Interviewer: The target is a phage head-tail connector protein from Bacilli: MNDIQLEKIKRRLGIDVEDKLEDKLIEDLVNDAESYFKALVGTAEIDKKYHFIIENVVYKLYGRKA

The starting nanobody, numbered sequentially along its chain, is: QVQLVESGGGLVQPGGSLRLSCAASGIISEIIGGGWYRQAPGKQRELVARSIDDSITEYADSVKGRFTISRDNDKSTVYLQMNSLKPEDTAVYYCNILGIRGGRESLVYSWGQGTQVTVSS

Backbone model:
């Protein structure tokens, strides 16, 4: 996940972009979601059409952990 | 940790129909995506149908117009309606599901054990 996606996720979560406290957690959630998604689709790379869906999954998972 | 149970397979004549079900045994609050794959003897497993987030649905060219994938979140189940069946559809059909476990929000991903579909006169 590039830095642009992390900032986008943080804004949706209501986290100040300059607040780096949970960046590792969010990155881990993204990596987990991407890994499962690759397994589901059976590909080595995730098509851009799936990005929004992965972001939604991360949003849901983060809300339960926070 | 989620067990998937496929059902609905069997022997059917060409032109017939079958409905496959893939039911998750654990608590899944939401199905993110699911798919059906098939493997005939001596061949590699191939995608048949996939549904992701109600917005993306993909079918193998060989089944378009004949097969329909669907899901029921309340029953934690993914379906494959197979119409106008042909001998070349004969295979073991496997499902997979990616979902969110209820109670403790975590991702779960699993495959079924397979169900045999045989299309023969």
């Amino acid at each position: 996940m590039n830095d642009i996606q992390l900032e986008k996720i943080k804004r949706r979560l209501g986290i100040d972009v300059e607040d780096k406290l949970e960046d590792k957690l969010i990155e881990d959630l993204v990596n987990d979601a991407e890994s499962y998604f690759k397994a589901l689709v059976g590909t080595a790379e995730i098509d851009k059409k799936y990005h929004f869906i992965i972001e939604n999954v991360v949003y849901k998972l983060y809300g339960r952990k926070a | 940790q989620v067990q998937l149970v496929e059902s609905g397979g069997g022997l059917v004549q060409p032109g017939g129909s079958l409905r496959l079900s893939c039911a998750a045994s654990g608590i899944i609050s939401e199905i993110i995506g699911g798919g059906w794959y098939r493997q005939a003897p001596g061949k590699q497993r191939e995608l048949v149908a996939r549904s992701i987030d109600d917005s993306i649905t993909e079918y193998a060219d060989s089944v378009k117009g004949r097969f329909t994938i669907s899901r029921d979140n309340d029953k934690s189940t993914v379906y494959l309606q197979m119409n106008s069946l042909k001998p070349e559809d004969t295979a073991v059909y496997y499902c997979n599901i990616l979902g969110i476990r209820g109670g403790r929000e975590s991702l779960v991903y699993s495959w079924g054990q397979g169900t045999q579909v045989t299309v023969s006169s």

Designer: All the structures and binding effects we discuss are computed predictions, not measurements.

Interviewer: Is the nanobody with G33S predicted to be the better binder?

Designer: No, it is predicted worse, so the starting design stays. G33 in CDR1 only grazes target L40, whereas serine presses against it. Salt bridges form elsewhere, but binder R50 loses its hydrogen bond to the backbone of target V41, and binder I52 and L98 lose some hydrophobic packing. Even a small side chain may crowd this spot.

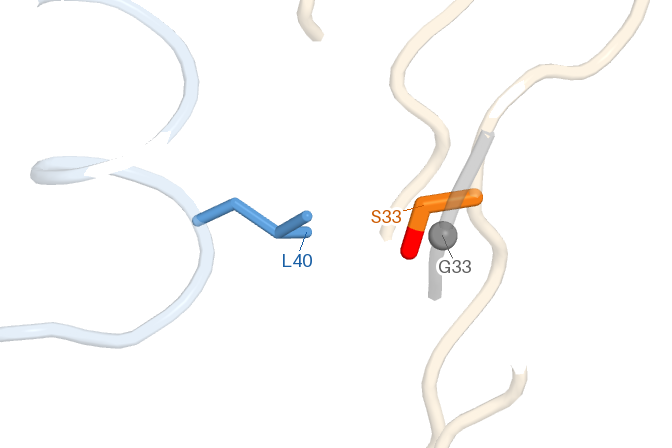
G33S beside target L40, with the old side chain gray, the new one orange and the target residue blue. Here and below, any dashes link polar atoms that lie close in one sampled model; the description keeps to bonds found in a majority of the models.

Interviewer: Does G103Y lose or gain affinity?

Designer: Neither, by prediction, and it isn't kept. Neither glycine nor tyrosine makes a lasting target contact from this CDR3 position, so the ring apparently has nothing to grip.

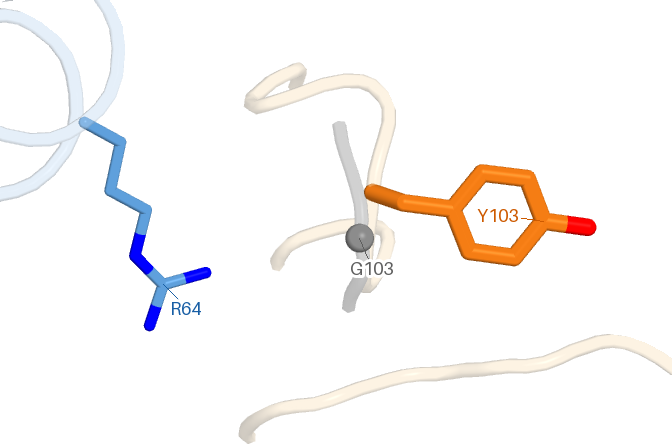
G103Y with target R64.

Interviewer: Consider L98F+E105M. Does it raise, lower or preserve binding?

Designer: It lowers predicted binding sharply. In the starting CDR3, L98 rests against target Y36, F37 and L40, and E105 forms a salt bridge with target R64. The variant can't be placed reliably, so its contacts are unknown. Phenylalanine may be too bulky, and methionine removes a charge, but I can't separate their effects.

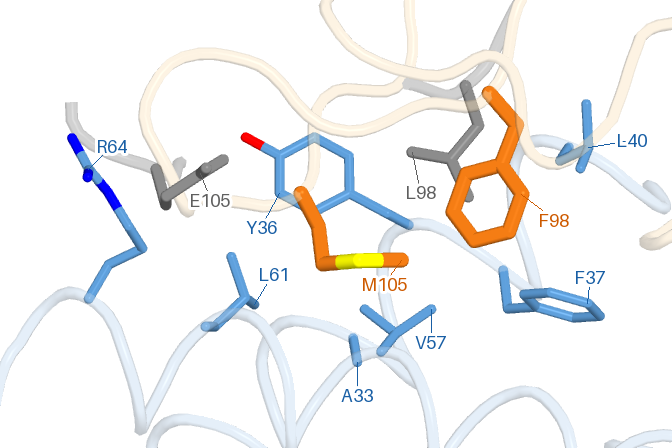
L98F+E105M laid onto the earlier design's pose, with target A33, Y36, F37, L40, V57, L61 and R64.

Interviewer: Say whether R104K hurts or helps.

Designer: Neither, in the prediction, so we stay with the start. This CDR3 arginine only brushes target R64, and lysine, also positive, finds no stable partner.

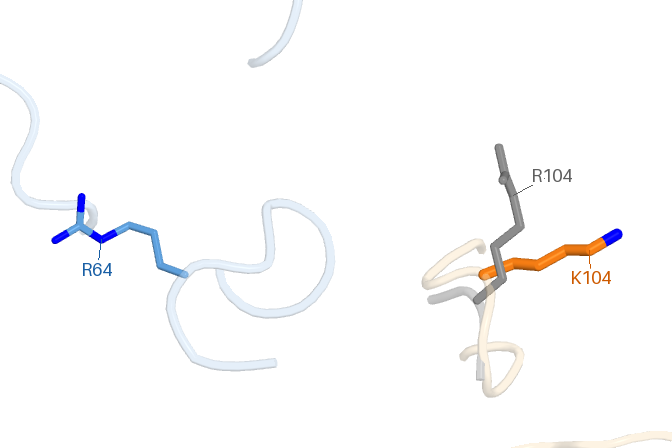
R104K with target R64.

Interviewer: Does I56Y+L98G undermine what the best design so far does well?

Designer: Yes, predicted binding weakens. In CDR2, I56 lies against target K49 and Y50, while tyrosine meets target Y50 and I53. Binder E58 also loses its salt bridge to target K49. Glycine at 98 makes a backbone hydrogen bond to target Y36 but gives up leucine's hydrophobic packing. That seems costly, though either swap could be responsible.

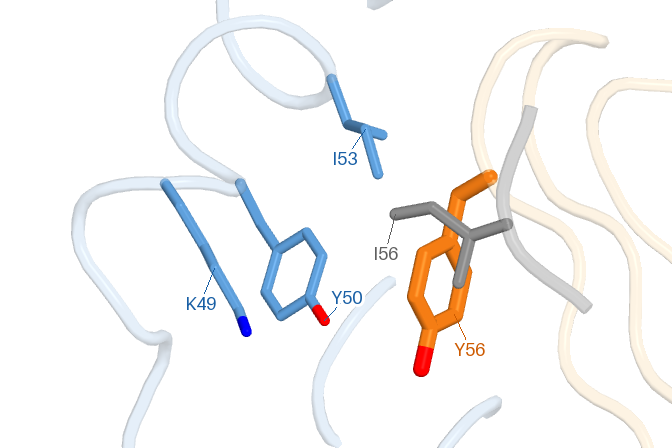
I56Y with target K49, Y50 and I53.

Interviewer: Is I52L tolerated without loss of affinity?

Designer: Yes, and predicted affinity even improves, making this the best design so far. Leucine keeps this CDR2 position's contacts with target F37, L40, Y50 and I53, and also reaches V41. Branching farther from the backbone may suit that hydrophobic patch. Elsewhere, binder S29 and E30 gain polar links to target R64, while binder I56 and L98 shed some packing.

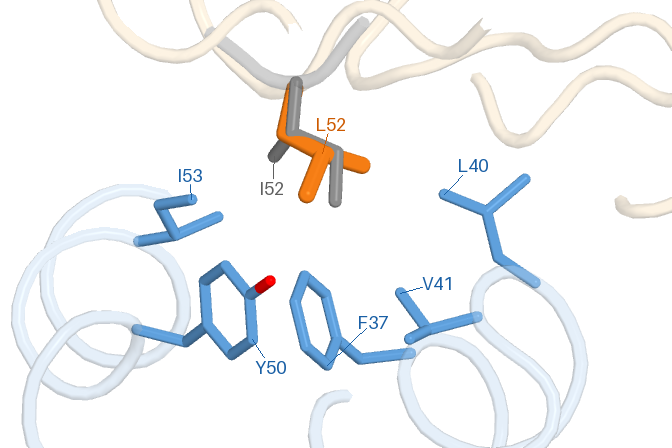
I52L with target F37, L40, V41, Y50 and I53.

Interviewer: Does adding E30D+R104G give a better predicted binder?

Designer: Yes, it is predicted better, and both swaps carry forward. In CDR1, the shorter aspartate keeps the salt bridges to target K60 and R64 without lying against K60. Glycine at 104 skims target R64, where arginine had no lasting contact, and binder D53 now meets target F52. Removing a positive charge near a basic patch may help, but neither swap is isolated.

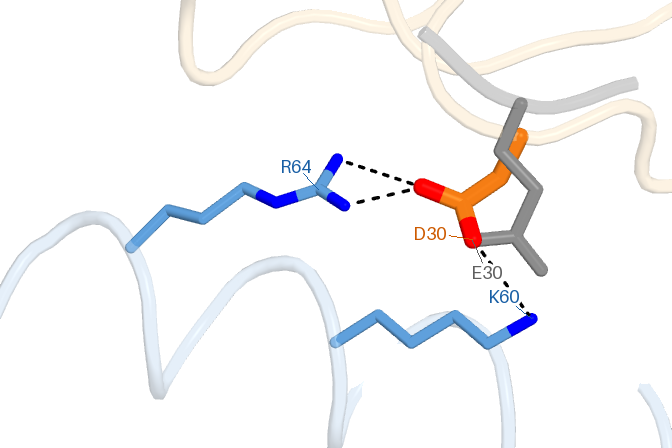
E30D with target K60 and R64.

Interviewer: Does E105S+Y109F lose or gain affinity against that design?

Designer: It gains predicted affinity and becomes the best design so far. In CDR3, serine stays against target R64 but gives up glutamate's salt bridge to target K65. Phenylalanine retains tyrosine's packing with target Y36, A39 and L40, without the hydrogen bond to A39. The backbones of binder R101 and G104 now hydrogen-bond to target R64, so the pair may let the loop settle more favorably.

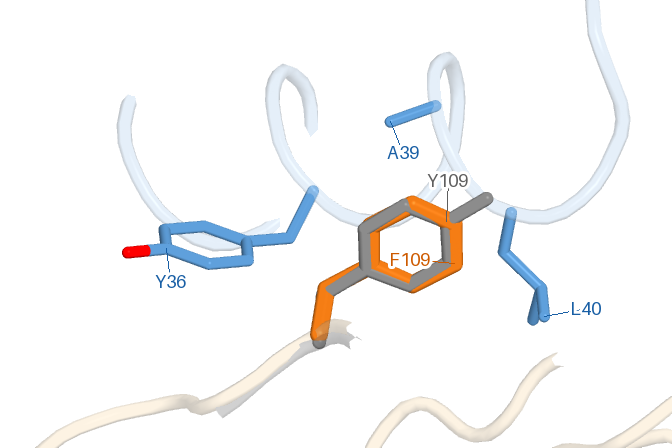
Y109F with target Y36, A39 and L40.

Interviewer: Consider G102R+S106D. Does binding rise, fall or hold?

Designer: Predicted binding holds, and the pair isn't adopted. In CDR3, arginine loses glycine's faint touch on target R64, while aspartate, like serine, only grazes target L61. Neither new charge finds a steady partner.

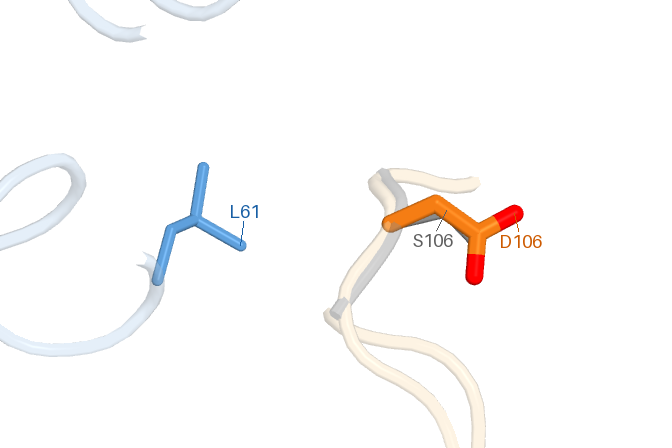
S106D with target L61.

Interviewer: Does G102R alone hurt or help?

Designer: Neither, as modelled. The arginine again makes no lasting target contact, which suggests this side chain lies outside the working interface.

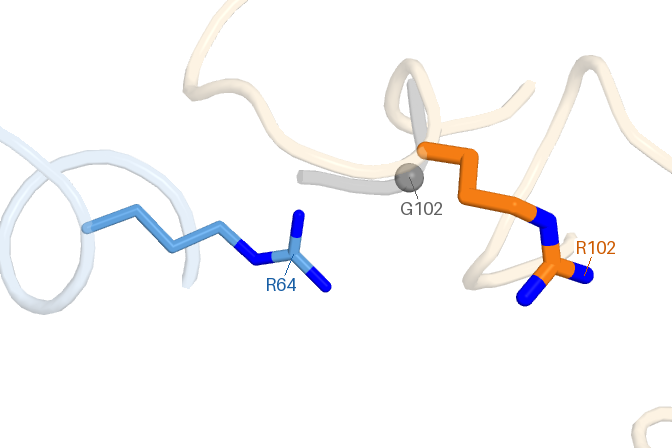
G102R with target R64.

Interviewer: Does S106D+V108L undermine the best design so far?

Designer: No, it keeps pace in the prediction, without replacing it. Before and after, these CDR3 positions only brush the target, 106 at L61 and 108 at Y36. The larger leucine adds no real packing.

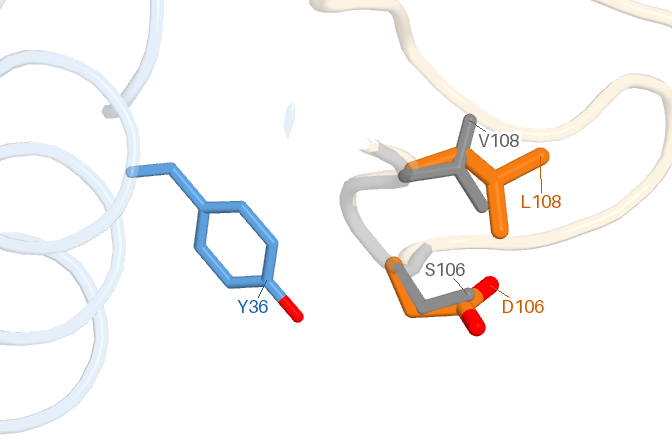
S106D+V108L with target Y36.

Interviewer: Is L52I+G104R tolerated without loss of affinity?

Designer: No, predicted affinity drops, so L52 and G104 stay. Both swaps restore starting residues. Isoleucine loses contact with target V41, and arginine loses glycine's backbone hydrogen bond to target R64. Nearby packing shifts, and binder N96 no longer bonds to the backbone of target L40. This fits leucine's earlier advantage, though arginine may share the blame.

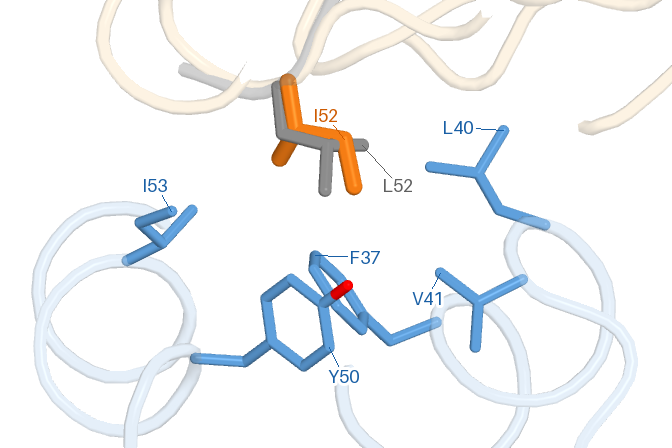
L52I with target F37, L40, V41, Y50 and I53.

Interviewer: Is S29G+V108L predicted to be the better binder?

Designer: No, it is predicted comparable and is set aside. Glycine removes the hydrogen bond from CDR1's S29 to target R64, and leucine at 108 still only skims target Y36. That hydrogen bond appears dispensable.

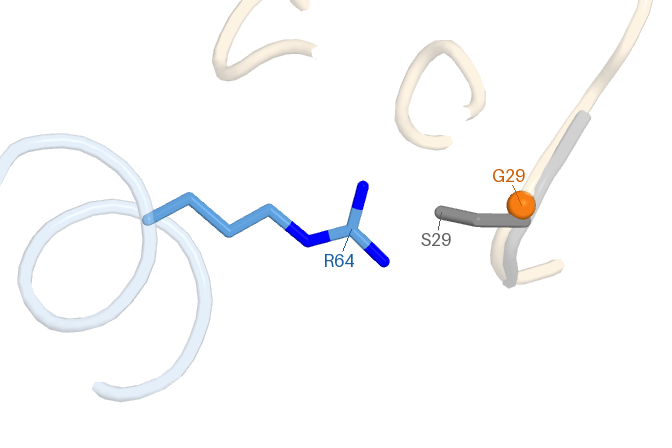
S29G with target R64.

Interviewer: Does S106D by itself lose or gain affinity?

Designer: Neither is predicted. Both residues hardly reach target L61, consistent with the neutral results when this swap comes paired.

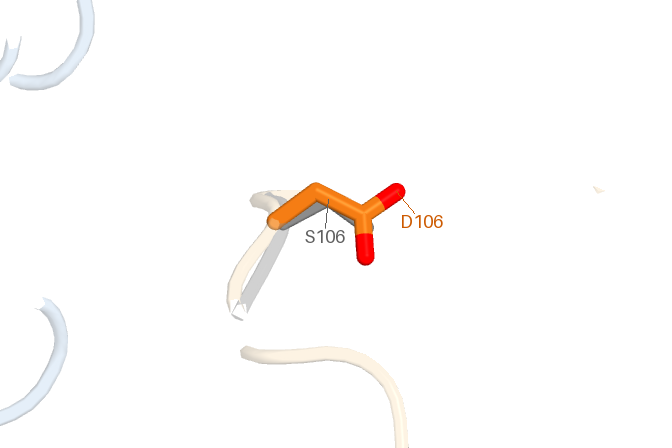
S106D, with no target residue near enough to draw.

Interviewer: Consider G33Q. Does it raise, lower or preserve binding?

Designer: It greatly lowers predicted binding. Glutamine presses on target L40, which glycine only brushes, and binder L52 loses its own contact there. Binder D53 also parts from target F52, and binder R101 loses its bond to target R64. Taken with serine's result, this suggests that a side chain at 33 displaces better contacts, and a larger one costs more.

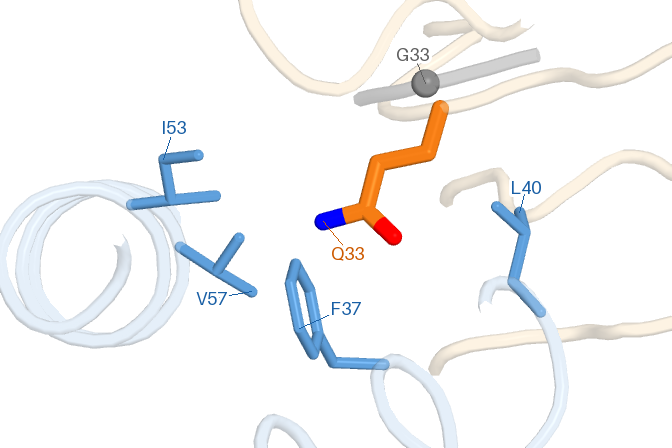
G33Q with target F37, L40, I53 and V57.

Interviewer: Is G104T tolerated?

Designer: Yes, with predicted affinity about unchanged, though glycine stays. Threonine only grazes target R64, and the backbone hydrogen bonds to it from binder positions 101 and 104 disappear. The contacts don't explain why this costs nothing, so those bonds are a doubtful explanation for the earlier gain.

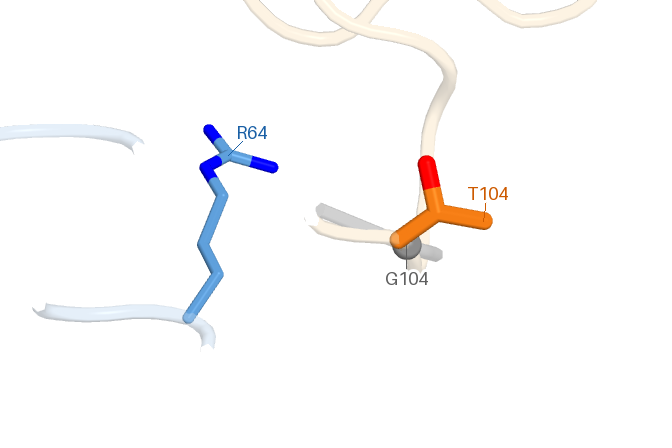
G104T with target R64.

Interviewer: Which design is best overall?

Designer: The one carrying E30D+I52L+R104G+E105S+Y109F. It is predicted to bind far better than the start, with a confidently modelled interface. Its sequence is: QVQLVESGGGLVQPGGSLRLSCAASGIISDIIGGGWYRQAPGKQRELVARSLDDSITEYADSVKGRFTISRDNDKSTVYLQMNSLKPEDTAVYYCNILGIRGGGSSLVFSWGQGTQVTVSS

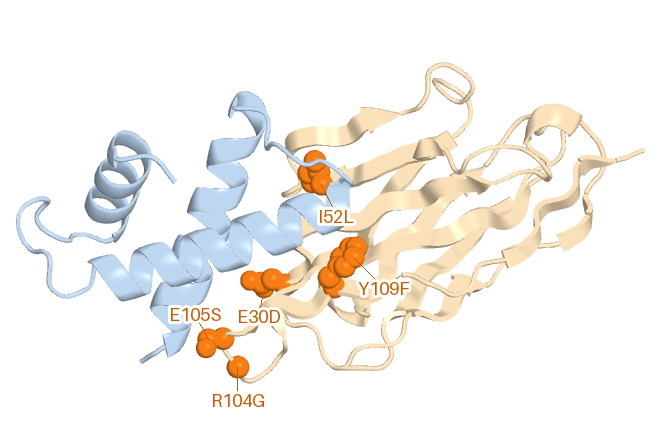
The whole final complex, with the target pale blue, the binder pale orange and side chains that differ from the start as orange spheres.

Interviewer: What does this target want from a binder?

Designer: The predictions favor closely fitted hydrophobic side chains against its helices. The clearest case is leucine at binder 52, covering target F37, L40, V41, Y50 and I53. Binder L98 and an aromatic ring at 109 cover target Y36 and L40, while binder I100 and L107 extend the packing toward target L61. Binder Y37, R50 and N96 hydrogen-bond to the target backbone at L40 and V41, and binder E58 pairs with target K49, though no swap tests those polar residues.

Near target K60 and R64, the favored design has an acidic residue at binder 30 and small, uncharged ones at 104 and 105, with the gains coming from paired swaps. The changes tried at binder 29, 102, 103, 106 and 108 make little difference. The predictions favor keeping glycine at binder 33 and, less certainly, avoiding either a bulky ring or an empty space in place of L98.